# A nanobody against an FDX-ACB domain, swap by swap

We begin with a nanobody modelled against an FDX-ACB domain-containing protein from Bacteroidota.

Here is the target, which may be one domain of that protein: MQRDISFWVNGFVENQEGLWIEHNDFCEIVRELGGDLIESVSVIDRFQKQYKVSLAYRIIYRSNDRTLLNDEINQIQENIRSQISDRFNIELR

And here is the starting nanobody: QVQLQESGGGLVQPGSSLRLSCAASGFTFSHYLMHWVRQAPGKGPEWVSIINWNGRRTNYATSVKGRFSISRDNPSKTLYLQMNSLRPEDSAVYYCARKISGVPVDLGDLSKLYRGQGTQVTVSS

Modelled complex:
């Protein structure tokens, strides 16, 4: 199952690999909140206006043991959305 | 019951240093991005600095960059602002601040932030 999250980043800075400087910390938080259901977290889009950068991340949910339900994944996704806005200097889209 | 309490302000001469502290309680401090905001008499609030939840990313207003340093100690739930090479234009009440969950951030409007009562910094010869 796939869910995307996008947001404006205030004060965008790149790391040495050209990703958002907080990319690794962001991925760590997503995996902490989603547990072993998180298969992958990746950037799928980057858009820049004069003073802002928007990023879109794709989260792939998977379980080898059971079928995942939409409502279950939607609840995890909403928790991720809520908690990242408290930790990072971003504005959810 | 979010509580923030600033301290460490005072009256100093230009070129002096001060270290401000902010004691946090009533929330999981280590889960939140934090700000310093200042307000001089008769002026609107001015953003000073930001630090992310784990302390690894910081930024500053251009007027203080190179002179001020924000830091945090998550085990002690304390935010700091080291202010060096103070100037008369740095005189203000300094607030530590946290966003209100579900409220869009507006650093120019103190009513949209959790903050303490502030600590006065006065730089005068």
């Amino acid at each position: 199952m796939q869910r995307d999250i996008s947001f404006w980043v205030n004060g965008f800075v790149e790391n040495q690999e050209g990703l958002w400087i907080e990319h690794n910390d962001f991925c760590e938080i997503v995996r902490e909140l989603g547990g072993d259901l998180i298969e992958s977290v990746s950037v799928i889009d980057r858009f820049q206006k004069q003073y802002k950068v928007s990023l879109a991340y794709r989260i792939i949910y998977r379980s080898n043991d059971r079928t995942l339900l939409n409502d279950e994944i939607n609840q995890i996704q909403e928790n991720i959305r809520s908690q990242i806005s408290d930790r990072f200097n971003i504005e959810l889209r | 019951q979010v509580q923030l309490q600033e301290s460490g302000g005072g009256l100093v001469q230009p070129g002096s240093s001060l270290r401000l502290s902010c004691a946090a309680s009533g929330f999981t401090f280590s889960h939140y991005l934090m700000h310093w905001v200042r307000q001089a008499p008769g002026k609107g609030p001015e953003w000073v600095s930001i630090i992310n939840w784990n302390g690894r990313r910081t930024n500053y207003a251009t007027s203080v960059k190179g002179r001020f340093s924000i830091s945090r100690d998550n085990p002690s739930k304390t935010l700091y602002l080291q202010m060096n090479s103070l100037r008369p234009e740095d005189s203000a009440v300094y607030y530590c601040a946290r966003k209100i969950s579900g409220v869009p951030v507006d650093l120019g409007d103190l009513s949209k932030l959790y903050r303490g009562q502030g600590t006065q910094v006065t730089v005068s010869s």

All the structures and binding outcomes we discuss come from computation, and none has been measured. Numbering runs sequentially along each chain, without an antibody scheme.

The nanobody sits across two patches. At one, H31, Y32 and L33 of CDR1 lie along target residues D86 to N89, joined by I50 of CDR2 and S101 of CDR3. At the other, N52, N54, R56 and R57 of CDR2 face the target's I21 and its acidic E22 and D25. The binder's W53 spans both. We compare each mutant with the baseline, meaning the best design so far.

## CDR1 and its neighbours

Our first swap is Y32N, replacing a tyrosine that rests against target D86. Predicted binding is reduced, and the mutant has no reliable pose. The shorter asparagine probably cannot supply the ring's packing surface.

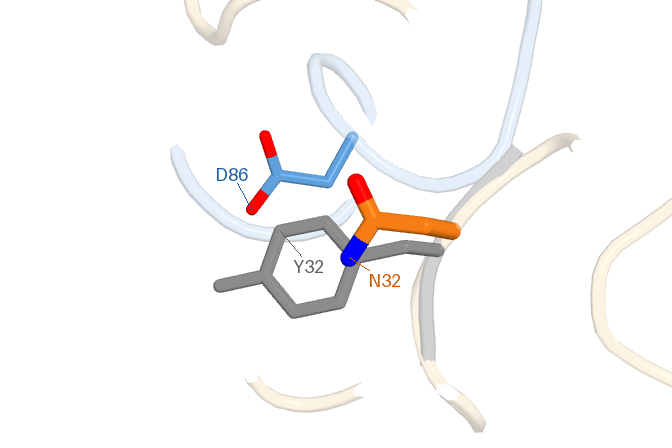
Y32N beside target D86, with the old side chain gray, the new one orange and target residues blue. These views use one predicted model apiece and draw its polar contacts as dashes; the description keeps to bonds found in a majority of the models.

Next comes L33I/N52R/R57S. L33 shares a backbone hydrogen bond with target D86 and lies against R87, F88 and N89; N52 hydrogen-bonds to target E22, and R57 touches target I21 and E22. The modelled interaction gets much weaker. No dependable pose emerges, and with both patches disturbed, we cannot blame any one swap.

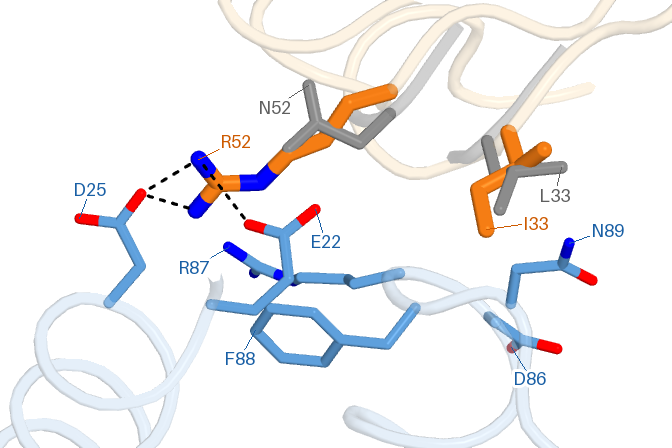
L33I and N52R with target E22, D25 and D86 to N89.

Now consider V103S, in CDR3, where the valine makes no lasting contact with the target. This swap is expected to enhance affinity, so it enters the baseline. Serine makes no lasting contact either, leaving the gain unexplained.

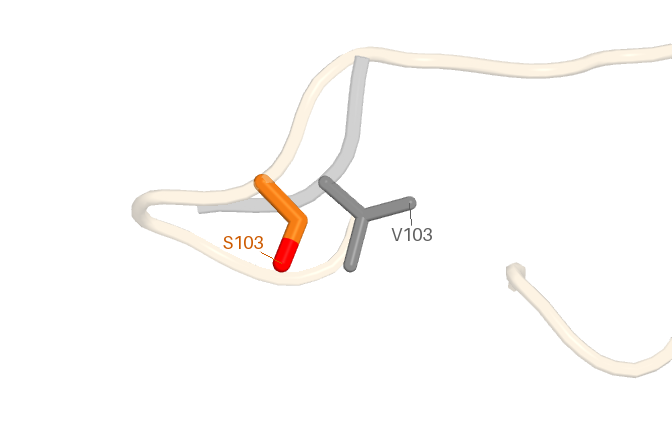
V103S, with no target residue near enough to draw.

## CDR2 and the surrounding loops

N52Q/W53E/R56K changes three CDR2 residues. N52 bonds to target E22, W53 nestles against target D25, I29, R87 and F88, and R56 forms a salt bridge with D25. Predicted affinity decreases sharply, and the binder cannot be placed with confidence. A plausible cause is trading a large aromatic ring for a negative charge near D25, though that swap is not isolated.

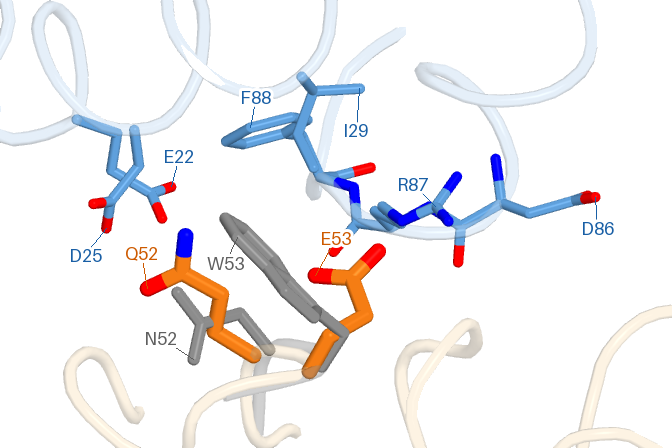
W53E and N52Q overlaid on the baseline pose, near target E22, D25, I29, R87 and F88.

With L33G/N52S/R56S, we shorten the leucine lying on target R87 to N89 and the partners of target E22 and D25. This is predicted to impair binding severely. There is no trustworthy pose, but glycine has no side chain to pack, and the serines may not reach the acids.

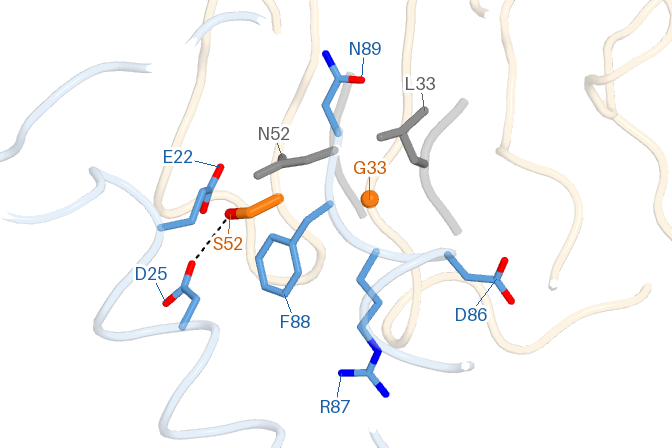
L33G and N52S with target E22, D25 and D86 to N89.

I50Q/R57F/S101Y alters the residues that touch target N89, lean on target I21 and E22, and hydrogen-bond to target D86, respectively. Predicted binding is greatly reduced. The placement is uncertain, so contacts cannot tell us which swap matters.

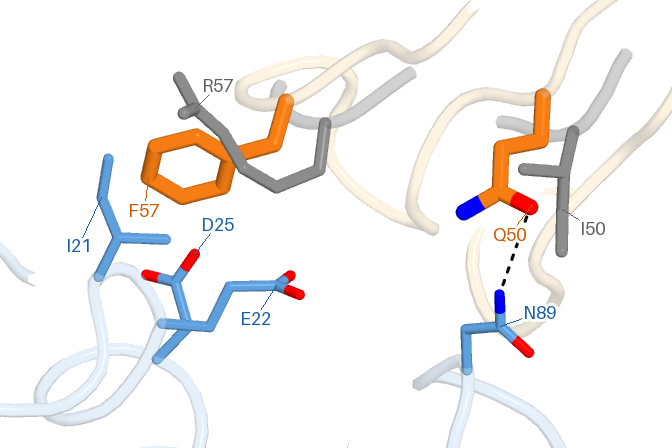
R57F and I50Q with target I21, E22, D25 and N89.

Take L33P/R57H/P104L. L33 holds its backbone bond to target D86 and its packing on R87 to N89, R57 leans on target I21 and E22, and P104 is outside the main contacts. Predicted affinity increases, and all three swaps join the baseline.

The pose shifts. P33 still meets target R87 and F88, but proline has no backbone NH to donate, and the D86 bond goes. H57 keeps the packing and adds hydrogen bonds to target D25 and the I21 backbone. L104 reaches target W8, V9, N10, K52, N89 and I90.

Elsewhere, Y32 gains a hydrogen bond to target D86, N52 gains one to target D25, and R56 adds a salt bridge to target E28. The binder gives up I50's contact with N89, W53's with D25 and S101's bond to D86. The richer polar network may outweigh those losses, but no single swap earns the credit.

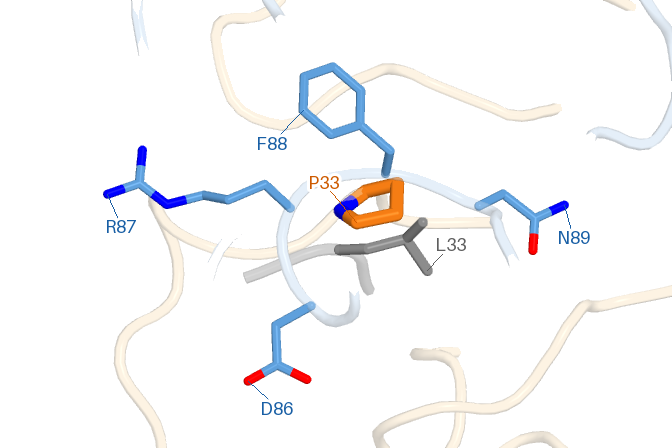
L33P beside target D86, R87, F88 and N89.

## CDR3 and the surface around target N10

In W53D/S101M/D106K, we replace the tryptophan lying on target I29, R87 and F88, a serine that now only grazes target D86, and an aspartate bonded to target N10. The modelled interaction gets far weaker, with no convincing pose. As with W53E, an acid in place of the ring is a reasonable suspect.

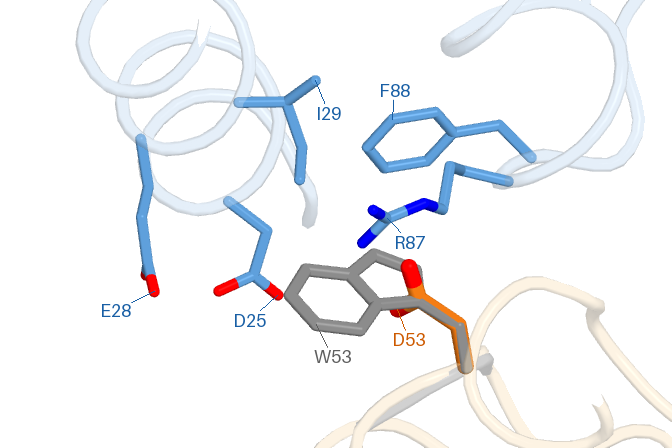
W53D overlaid on the baseline pose, among target D25, E28, I29, R87 and F88.

What about L104F alone, where leucine covers target W8 to N10, K52, N89 and I90? It is expected to reduce affinity. Phenylalanine picks up target E91 but leaves W8, and the binder's K99 loses its hydrogen bond to the I90 backbone. Perhaps the larger, stiffer side chain nudges CDR3 out of position.

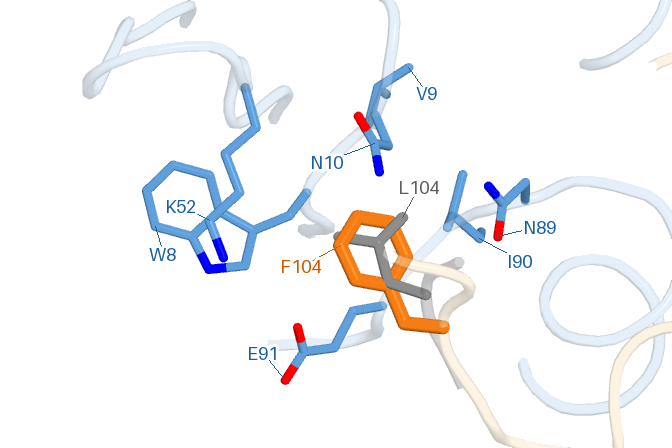
L104F with target W8 to N10, K52 and N89 to E91.

H57R/L104P/D106Y restores two starting residues and adds a tyrosine. H57 bonds to target I21 and D25, L104 covers the surface we just saw, and D106 bonds to target N10. Predicted affinity decreases steeply, and no pose is reliable. Disrupting CDR2 and CDR3 contacts together may be responsible.

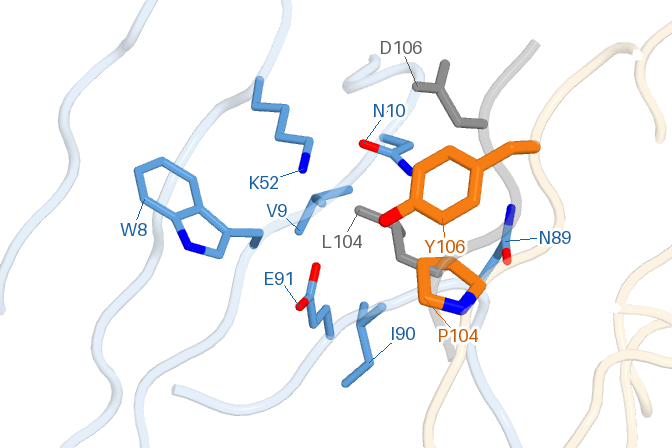
L104P and D106Y with target W8 to N10, K52 and N89 to E91.

## The acidic patch and the target's exposed backbone

N54D changes an amide that hydrogen-bonds to target D25 into an acid of nearly the same shape. Predicted binding is strongly reduced. We have no firm pose, but chemistry suggests a reason: aspartate cannot donate that bond, and its charge should repel D25.

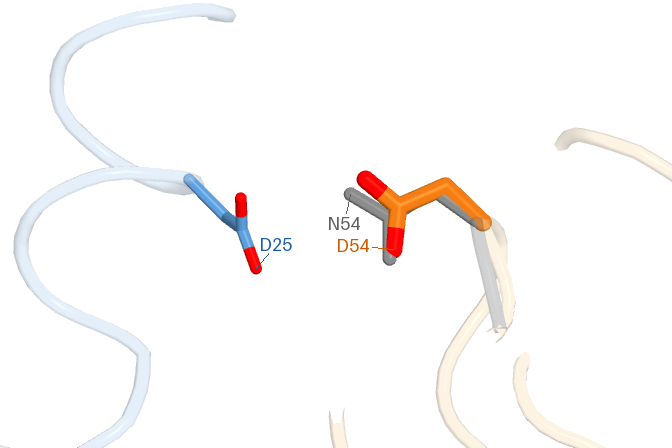
N54D overlaid on the baseline pose, beside target D25.

Now try H31P/K99N/G102P. H31 touches and hydrogen-bonds to target R87, K99 bonds to the target backbone at S85, F88 and I90, and G102 skims the same stretch. The mutant is predicted to impair binding greatly, and its placement is unresolved. Asparagine probably lacks lysine's reach, and the prolines may distort their loops.

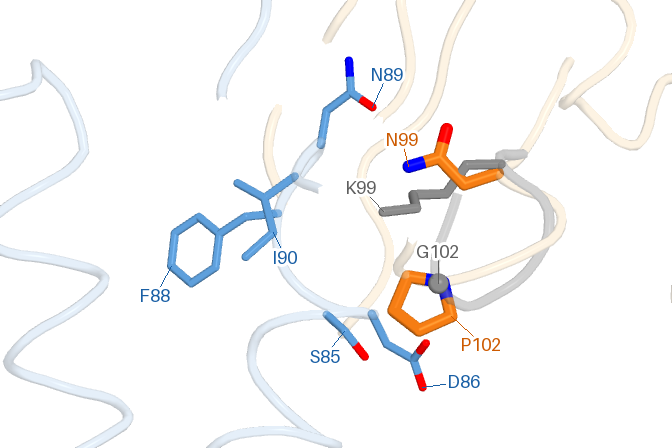
G102P and K99N overlaid on the baseline pose, near target S85, D86 and F88 to I90.

N52D acts on an asparagine that bonds to both target E22 and D25. The modelled interaction becomes much weaker. D52 sits close to both acids, and H57 loses its bond to D25, although S101 regains one to target D86. Repulsion between like charges is the likely explanation.

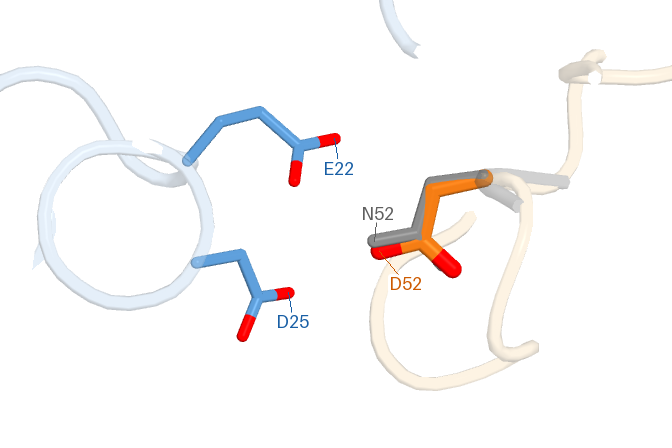
N52D beside target E22 and D25.

W53Y/R56Y/N59Y brings in three tyrosines. W53 lies on target I29, R87 and F88, R56 pairs with target D25 and E28, and N59 just brushes target V13. Predicted binding is essentially unchanged, so we keep the baseline. Y53 preserves the aromatic packing and adds D25, while Y56 hardly reaches that acid. Y59 meets target I21 and hydrogen-bonds to E22, so new contacts may offset the lost salt bridges.

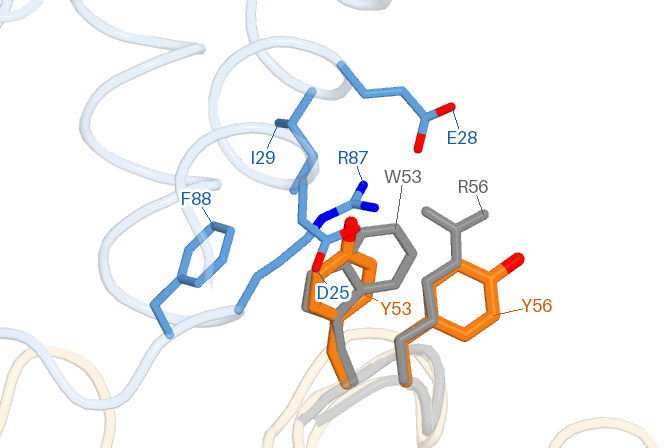
W53Y and R56Y with target D25, E28, I29, R87 and F88.

Next is P33A/S103I/D106E. P33 rests on target R87 and F88, S103 grazes target N89 and I90, and D106 bonds to target N10. These swaps are expected to reduce affinity substantially. A33 recovers the backbone bond to target D86 but loses the packing, I103 has no lasting contact, and W53 regains target D25. E106 approaches target E91, so repulsion may compound the lost packing.

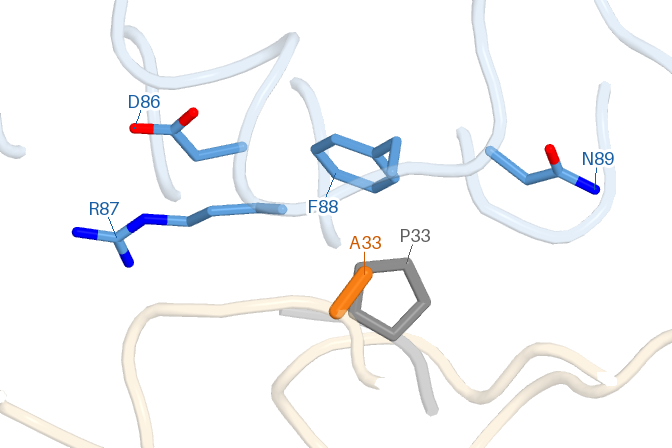
P33A beside target D86, R87, F88 and N89.

R56G removes just one side chain, the one salt-bridged to target D25 and E28. Predicted affinity decreases by a wide margin. Glycine makes no stable contact, and H57 also loses its bond to D25. Unlike the tyrosine mutant, this one adds no contacts, which may be why the loss shows.

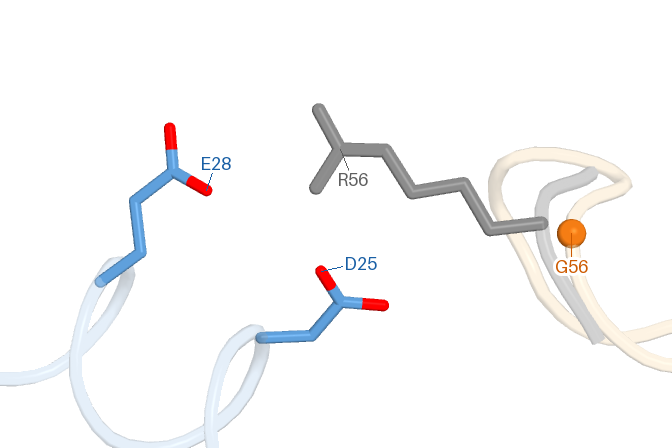
R56G beside target D25 and E28.

## Across the three loops

Consider H31N/L104P/L107P. H31 touches and bonds to target R87, L104 covers target W8 to N10, K52, N89 and I90, and L107 only brushes N10. Predicted binding is improved, and this becomes our baseline.

N31 retains both kinds of contact with R87 and adds a backbone-to-backbone hydrogen bond. P104 lies against target N10 and N89 to E91, while P107 makes no persistent contact. P33 and I50 both pick up target N89, though V105 loses a backbone bond to target N10. A closer fit along R87 to N89 may explain the gain. Notice that L104P has now appeared in mutants with opposite outcomes, so we cannot judge it alone.

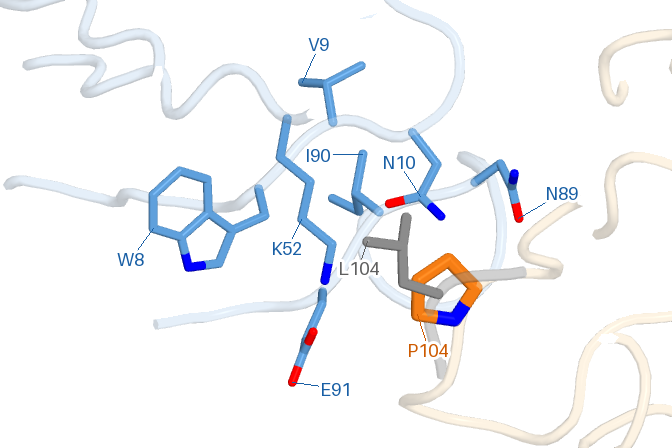
L104P with target W8 to N10, K52 and N89 to E91.

R56S puts a small polar residue where arginine still pairs with target D25 and E28. The modelled interaction gets far weaker, leaving no credible pose. Serine, like glycine, presumably offers neither the reach nor the charge to engage those acids.

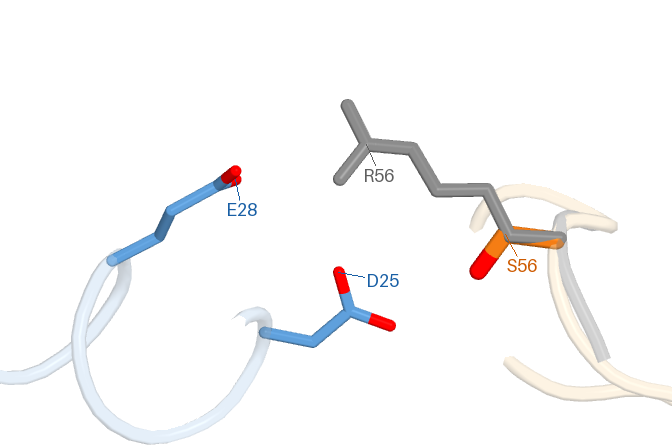
R56S overlaid on the baseline pose, beside target D25 and E28.

N31H/P33D/V105I changes the asparagine bonded to target R87, the proline on target R87 to N89, and a valine whose backbone bonds to target N89. It is predicted to impair binding heavily. The nanobody adopts a different pose: H31 bonds to target E17 and R46, D33 forms a salt bridge with R46, and I105 touches target F12, Q48 and V53. A charge at position 33 may suit the original packing site poorly, though we cannot separate the swaps.

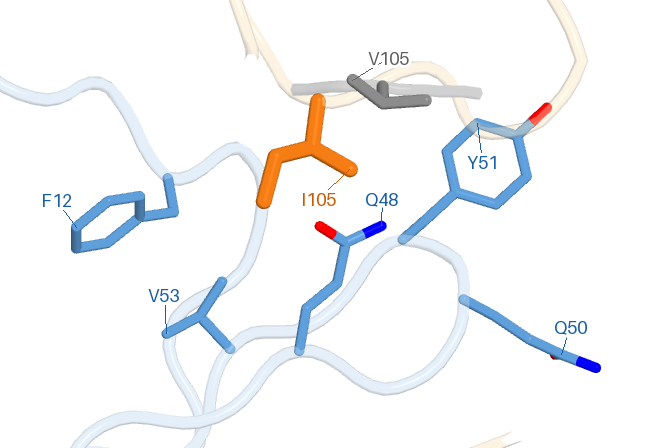
V105I near target F12, Q48, Q50, Y51 and V53, with the baseline binder overlaid on the mutant's pose.

## The whole interface

The best design overall carries H31N/L33P/R57H/V103S/L107P, with position 104 back at its original proline. Its predicted binding is greatly improved over the start, and its interface is modelled with moderate confidence.

Here is its sequence: QVQLQESGGGLVQPGSSLRLSCAASGFTFSNYPMHWVRQAPGKGPEWVSIINWNGRHTNYATSVKGRFSISRDNPSKTLYLQMNSLRPEDSAVYYCARKISGSPVDPGDLSKLYRGQGTQVTVSS

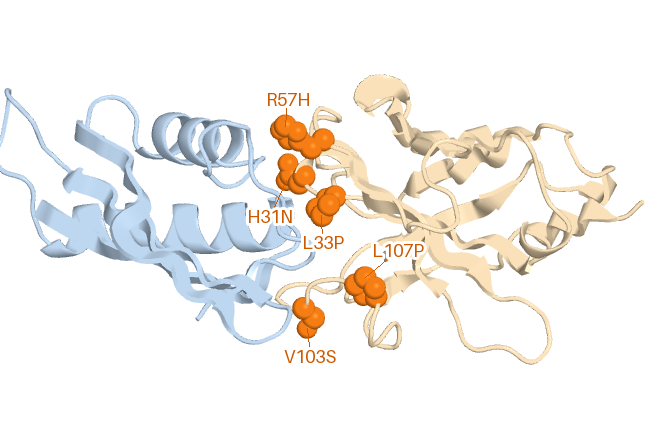
The final complex, with the target pale blue, the binder pale orange and side chains that differ from the start as orange spheres.

So what does this target want? Opposite its E22, D25 and E28, the predictions favor hydrogen-bond donors and positive charge, supplied by the binder's N52, N54, R56 and H57. Single swaps give the clearest warnings: avoid acids at 52 and 54, and very small residues at 56. Against target I29, R87 and F88, they favor an aromatic ring at 53, either tryptophan or, in one combination, tyrosine.

Along target S85 to I90, the favored design combines packing with bonds to the backbone. The binder's N31 and long K99 provide those bonds, Y32 offers a ring and a hydrogen bond to target D86, and P33 and I50 supply nonpolar surface. Nearby, the binder's V105 backbone bonds to target N89. In CDR3, the predictions prefer serine to valine at 103, and accommodate leucine or proline at 104, depending on context, while phenylalanine does less well than leucine. More tentatively, because the evidence comes from combined swaps, they argue against an acid at 53, a tiny or acidic residue at 33, and replacing K99 or D106.